A nanobody against a glutaredoxin-like protein

A tyrosine, in a loop just ahead of a strand, sits within the patch this nanobody covers on its target, a glutaredoxin-like protein from Acidobacteriota. Every structure and binding effect described here is computed, and however plausible, none is measured.

Target: MEVKVYGTSWCEDTQRTLKQLSGFGVAYEYIDIEQDTEAARWVREQNGGKQRTPTLEVGGQILSVPDEEELESVLREKGFMA

Starting nanobody: QVQLQESGGGLVQAGGSLRLSCAASGRSLSDLNVAWFRQTPGKEREFVAAILAVPDLELYADSVKGRLTISRGNAKNTVSLQMNVLKPDDTAVYYCAAYDGRSSGGFQYWGQGTQVTVSS

This is the structural model for those sequences.
Amino acid sequence: MEVKVYGTSWCEDTQRTLKQLSGFGVAYEYIDIEQDTEAARWVREQNGGKQRTPTLEVGGQILSVPDEEELESVLREKGFMA
Amino acid sequence: QVQLQESGGGLVQAGGSLRLSCAASGRSLSDLNVAWFRQTPGKEREFVAAILAVPDLELYADSVKGRLTISRGNAKNTVSLQMNVLKPDDTAVYYCAAYDGRSSGGFQYWGQGTQVTVSS
Repeated sequence: MEVKVYGTSWCEDTQRTLKQLSGFGVAYEYIDIEQDTEAARWVREQNGGKQRTPTLEVGGQILSVPDEEELESVLREKGFMA
Repeated sequence: QVQLQESGGGLVQAGGSLRLSCAASGRSLSDLNVAWFRQTPGKEREFVAAILAVPDLELYADSVKGRLTISRGNAKNTVSLQMNVLKPDDTAVYYCAAYDGRSSGGFQYWGQGTQVTVSS
């Protein structure tokens, strides 16, 4: 069971999400969609054809550009943090 | 077995500087995400800064942005935290921690901490 972050390192929303995960001590797999065309396509499929970053997979649940409260809530629900 | 050890703490007057170092044995830090946390008695641990391996990014808590710089010393297998313009509120035990961004389970390795005390 993993946390996956699909994004680009220059995207401010992606940076904010990575900062939040780091602050919680939650490990994640980072997928750079500029280097992975299949991942970029998958991101668009999850977002109505739009390439929205970050897109996360948290314990199987997909989150599109979550705000801090939404991400924290899902992480707790899925057991990645207390 | 991976072990982390912090160094560089101490007593400093407000406005001063300290450089903390996190040294690792048993595994290279260059492939790991490394973060600094700090804690004062009776309070929850607070994120300070991180240097990520993937993606290659440096991240800082808002409370320290502009005063602290995190960097890698790959030749010595270290991560350093340069702390400038220190304030009494920066007084805490500072811990380094590391995790592999490609595996689950949170921070897998923790140091024992180094005390930073800032007097006015």

Numbering runs sequentially along each chain, with no antibody scheme, and substitutions are always in the nanobody. Its CDR3 lies against target G25, A27 and that tyrosine, Y28, while CDR2 and the framework cover Y30 and the helix spanning Q15 to G23.

The first mutant combines D to W at position 100, S to R at 104 and F to I at 107. D100 has no steady contact, S104 grazes target M1 and A27, and F107 packs against and shares a backbone hydrogen bond with target G25. Predicted binding is far weaker than for the starting design. No reliable pose emerges, and no single substitution can be blamed.

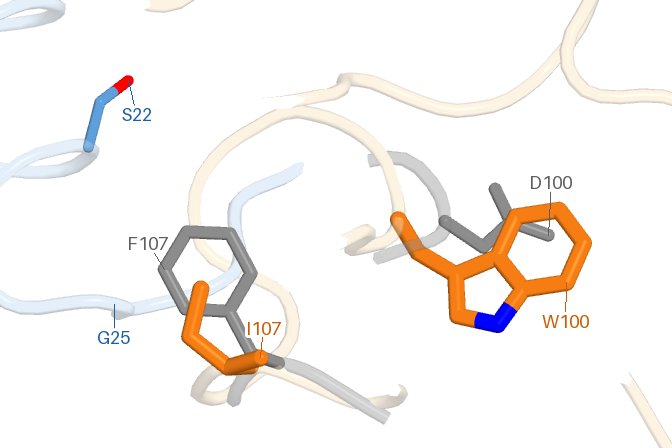
F to I at 107 and D to W at 100, overlaid on the earlier pose near target S22 and G25, with old side chains gray, new ones orange and target residues blue. Throughout, dashed lines are the polar contacts of just the one model drawn; the text goes by what most predictions agree on, which may be fewer bonds.

The next mutant carries L to F at position 59, Y to T at 99 and F to L at 107. The old residues rest on target L18 and K19, A27 and Y28, and G25, respectively. Predicted affinity falls sharply. The binding mode is uncertain, perhaps because three packing contacts change at once.

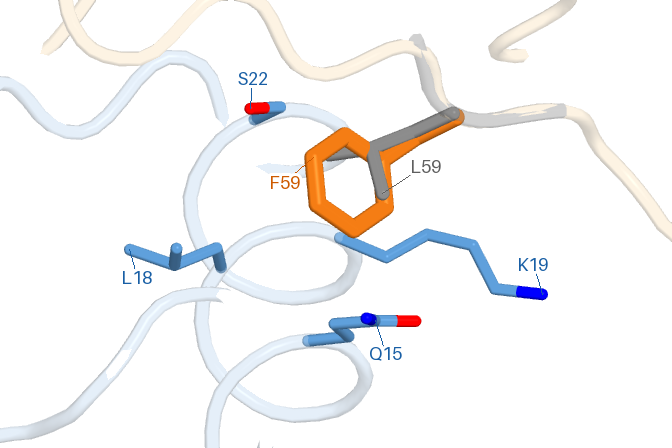
L to F at 59, overlaid on the earlier pose near target Q15, L18, K19 and S22.

L to M at position 57 replaces a CDR2 leucine that lies against target Q15. Modelled binding comes out weaker. Methionine keeps Q15 and also reaches target S9, so added contact alone does not ensure a gain; its flexibility may carry a cost.

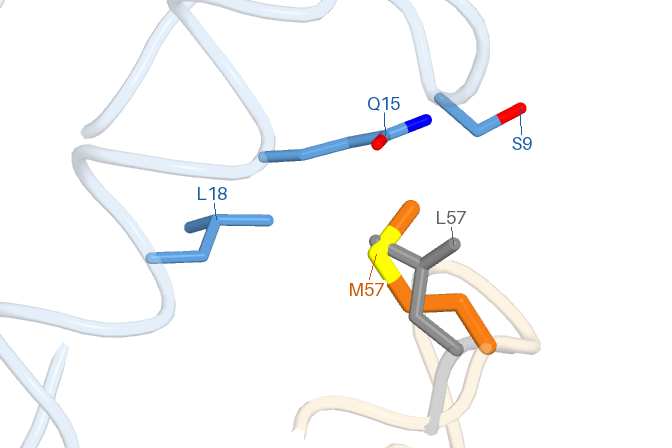
L to M at 57, with target S9, Q15 and L18.

A to K at position 53 alters a CDR2 residue with no steady target contact. Set against the starting design, this mutant is a weaker predicted binder. The lysine finds no partner either, but nanobody L52 and P55 leave target L18, gaining Y28 and Y30, and D32, respectively, while framework F37 loses target G23. The effect seems indirect.

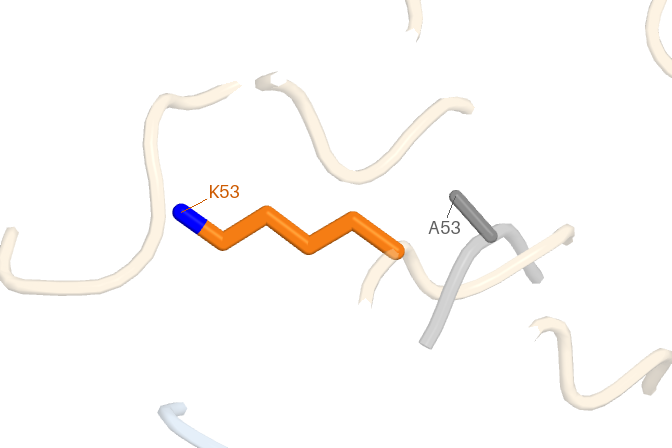
A to K at 53, with no target residue close enough to draw.

Y to S at position 99 removes the ring lying on target A27 and Y28. The mutant is expected to bind less tightly. Serine makes no steady contact, suggesting that this spot needs a large side chain to reach the target loop.

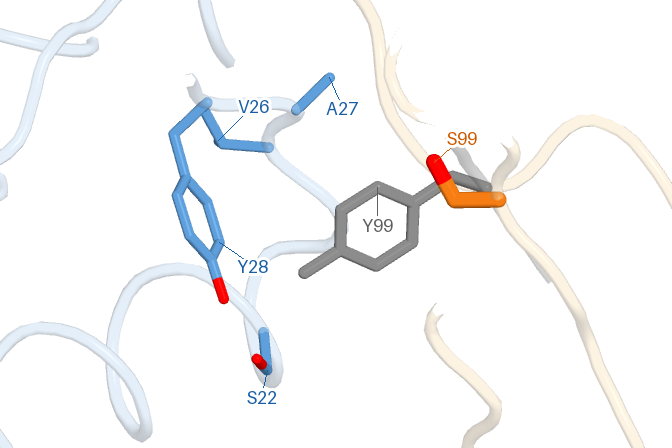
Y to S at 99, with target S22, V26, A27 and Y28.

Another mutant joins N to M at position 33, P to F at 55 and D to W at 100. N33 brushes target Y28, P55 sits against target S9, L18 and Y30, and D100 has no regular partner. Computed affinity drops steeply. No dependable pose is found, and the added bulk is a possible cause.

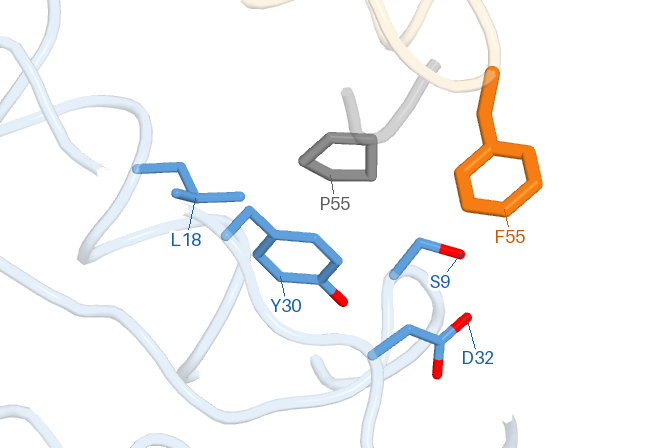
P to F at 55, overlaid on the earlier pose near target S9, L18, Y30 and D32.

G to D at position 106 puts a charge where glycine skims target G25 and A27. Predicted binding comes out much weaker. The model cannot place the nanobody with confidence; a carboxylate may be poorly suited to this uncharged stretch of loop.

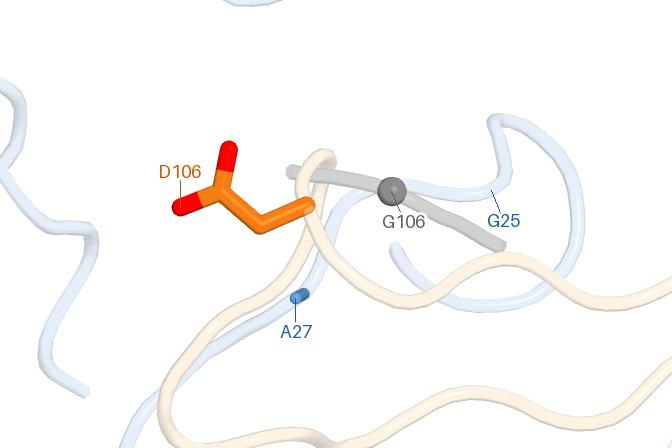
G to D at 106, overlaid on the earlier pose near target G25 and A27.

N to D at position 33, L to F at 57 and L to V at 59 come together. N33 lightly touches target Y28, while the leucines cover target Q15, L18 and K19. This mutant is a far weaker predicted binder, with no settled pose. Reshaping both leucines may spoil the fit to the helix.

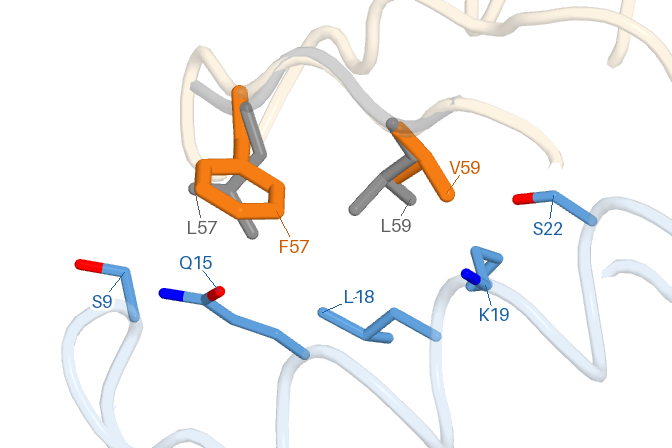
L to V at 59 and L to F at 57, overlaid on the earlier pose near target Q15, L18 and K19.

N to D at position 33 returns with Y to H at 99 and G to Q at 101. Y99 lies on target A27 and Y28, N33 grazes Y28, and G101 grazes Y28 and E29. The mutant is predicted to bind more weakly. Q101 now packs on target Y28, but H99 keeps only A27, and nanobody F37 loses target G23. This fits a preference for the larger ring at 99, without isolating it.

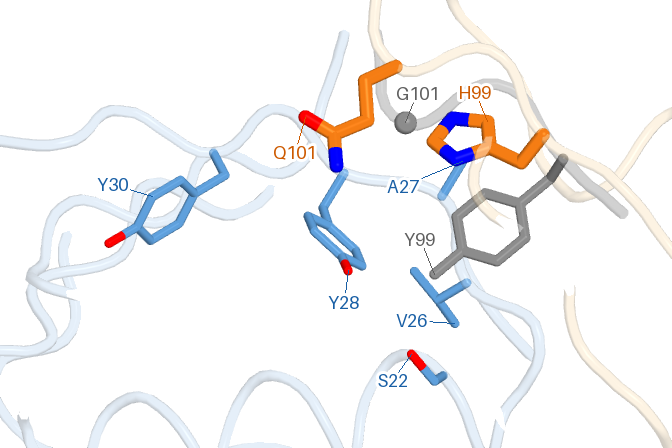
Y to H at 99 and G to Q at 101, with target A27, Y28 and Y30.

The next mutant has G to P at position 101, R to S at 102 and G to H at 106. The glycines skim target Y28 and E29, and G25 and A27, while R102 has no steady contact. Predicted affinity improves, making this the best design so far. The new side chains touch the target only lightly, but nanobody Y99 and S104 gain hydrogen bonds to the backbone of target Y28 and V3. Nanobody F37 moves from target G23 to G25, L52 loses target L18, and Y60 loses its bond to target K19. The substitutions may jointly reshape CDR3, with proline stiffening it.

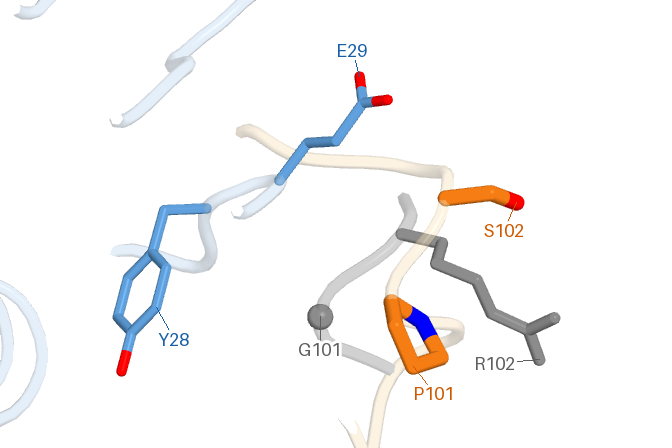
G to P at 101 and R to S at 102, with target Y28 and E29.

On this new background, P to L at position 55 replaces the proline against target S9, L18 and Y30. Modelled binding comes out far weaker, without a trustworthy pose. In this setting CDR2 may depend on proline's restricted backbone.

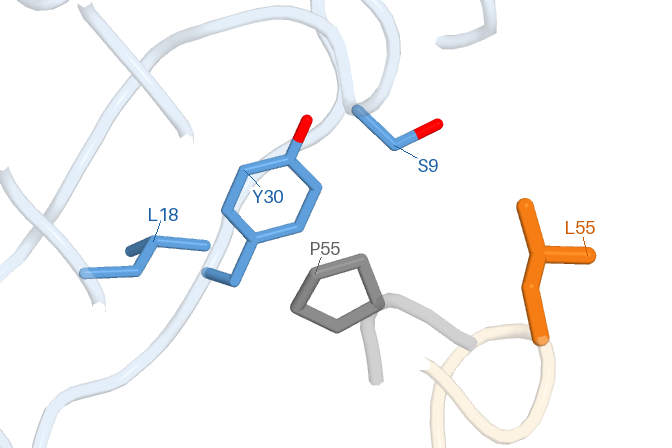
P to L at 55, overlaid on the earlier pose near target S9, L18 and Y30.

L to R at position 52 changes a leucine that now only brushes target Y28. Against the best design so far, this is a much weaker predicted binder. Its placement is unresolved; a long, charged side chain may fit badly beside the target's tyrosines.

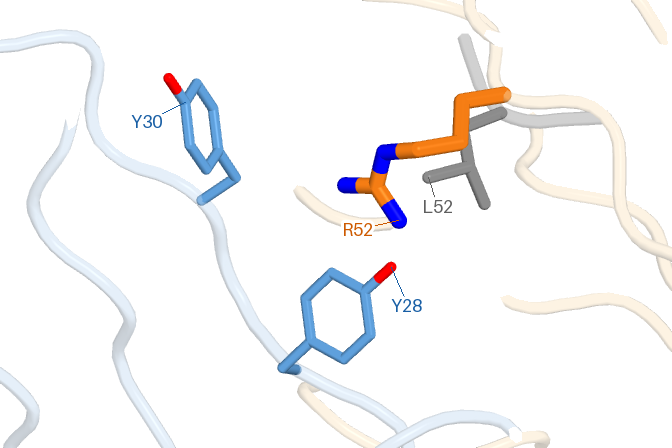
L to R at 52, overlaid on the earlier pose near target Y28 and Y30.

P to D at position 55, P to S at 101 and S to P at 104 follow. P55 contacts target S9, L18 and Y30, P101 skims target Y28 to Y30, and S104 touches target Y28 and hydrogen-bonds to V3. The mutant is expected to bind far less tightly. No convincing pose appears, possibly because both loops change their backbone preferences and the serine hydroxyl is gone.

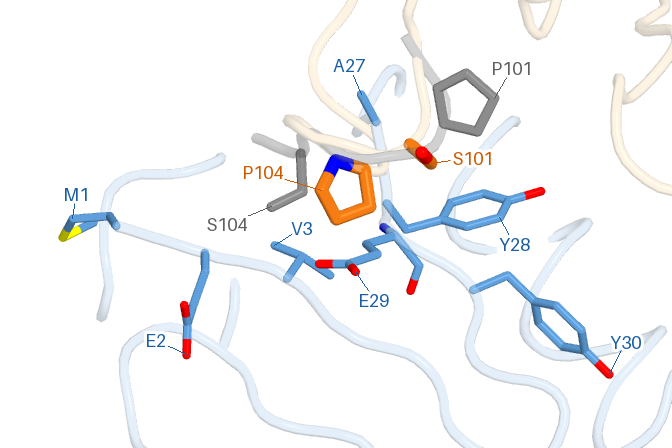
S to P at 104 and P to S at 101, overlaid on the earlier pose near target V3, Y28 and E29.

Another mutant combines Y to M at position 99, S to I at 102 and G to L at 105. Y99 lies on target A27 and Y28 and bonds to the Y28 backbone, S102 grazes target E29, and G105 shares a backbone hydrogen bond with target A27. Predicted affinity is greatly reduced. L105 keeps that bond and reaches target F80, but M99 settles on target V26 and A27, giving up Y28, and nanobody S104 loses target V3. The lost hydrogen bonds plausibly outweigh the new packing.

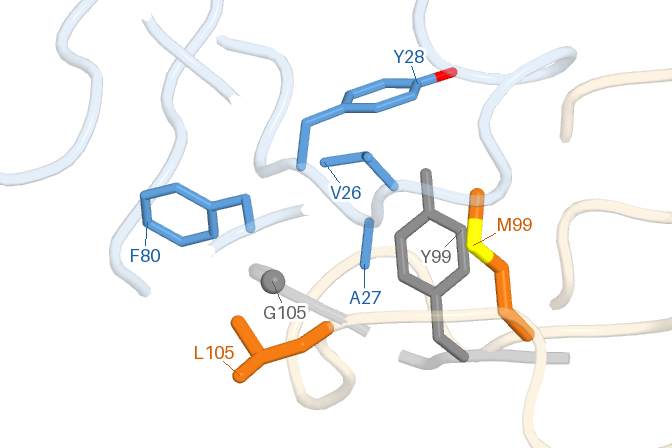
G to L at 105 and Y to M at 99, with target V26, A27, Y28 and F80.

F to H at position 107 changes the ring covering target G25 and A27. Computed binding comes out much weaker, with no secure pose. A smaller, more polar ring probably covers this shallow surface less well.

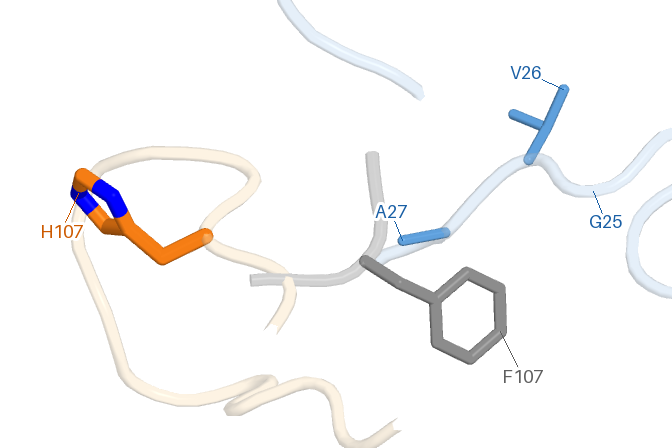
F to H at 107, overlaid on the earlier pose near target G25, V26 and A27.

A to K at position 53 is tried on the current background, where the alanine still has no steady contact. This mutant is a stronger predicted binder and becomes the best design so far. Lysine again has no partner, but nanobody L52 gains target Y28, this time with no contacts lost. That may explain the reversal, although the contacts do not show how lysine acts.

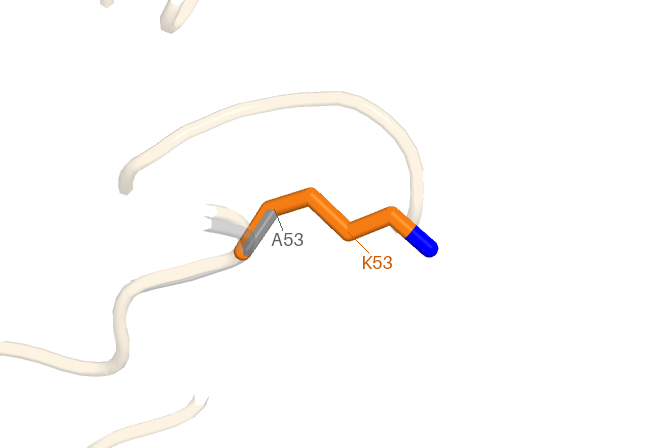
A to K at 53, with no target residue near enough to show.

P to L at position 55 returns alongside P to V at 101 and F to Y at 107. P55 rests on target S9, L18 and Y30, P101 skims target Y28 to Y30, and F107 covers target G25 and A27. The mutant is predicted to bind more tightly, and all three substitutions are kept. L55 meets target D32, V101 packs against target E29, and Y107 retains both contacts. Nanobody L57 leaves target Q15 for S9 and Y30, L52 adds Y30, and S104 loses target V3. These neighbors may fill in for the proline, which could explain why L55 is now tolerated, though no substitution can be credited alone.

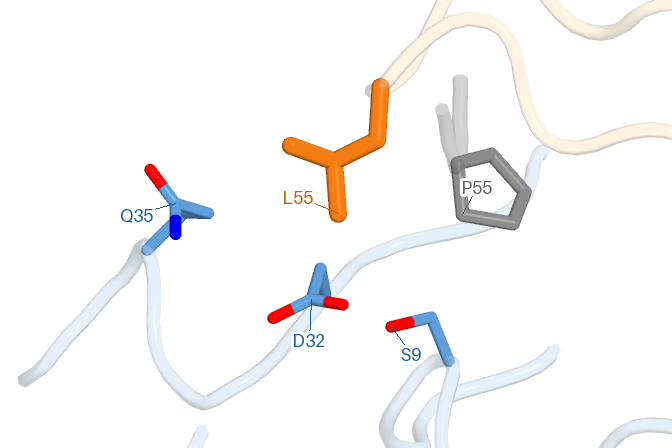
P to L at 55, with the old nanobody overlaid on the new pose near target S9, D32 and Q35.

That mutant is the best overall, with a confidently modelled interface and far stronger predicted binding than the start. It carries K53, L55, V101, S102, H106 and Y107.

Final nanobody: QVQLQESGGGLVQAGGSLRLSCAASGRSLSDLNVAWFRQTPGKEREFVAAILKVLDLELYADSVKGRLTISRGNAKNTVSLQMNVLKPDDTAVYYCAAYDVSSSGHYQYWGQGTQVTVSS

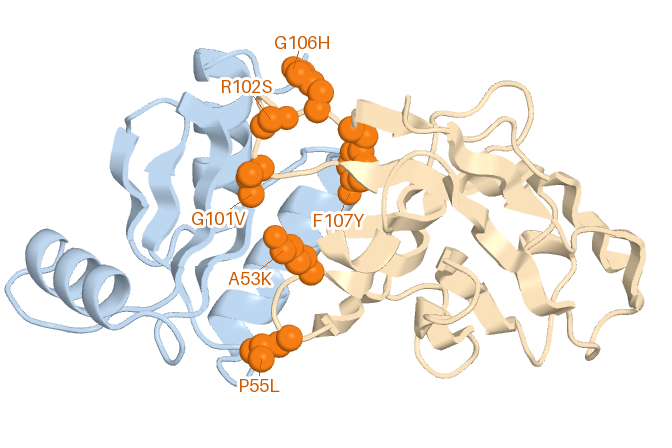
The final complex, target pale blue and nanobody pale orange, with side chains that differ from the start as orange spheres.

The predictions favor a binder that covers the target from G25 to Y30. They favor tyrosine at nanobody position 99, packing on target A27 and Y28 and bonding to the Y28 backbone, and a six-membered aromatic ring at 107 over target G25 and A27. Nanobody N33 and G105 add hydrogen bonds to the same stretch of backbone. Nonpolar side chains at 52, 54 and 57 surround target Y30, while nanobody F47, L59 and D62 hold the helix, with D62 forming a salt bridge to target K19.

The predictions disfavor serine at 99, histidine at 107, aspartate at 106, arginine at 52 and methionine at 57. Lysine at 53 and leucine at 55 each fare differently with the surrounding sequence, so they are favored only in the combinations where they were kept.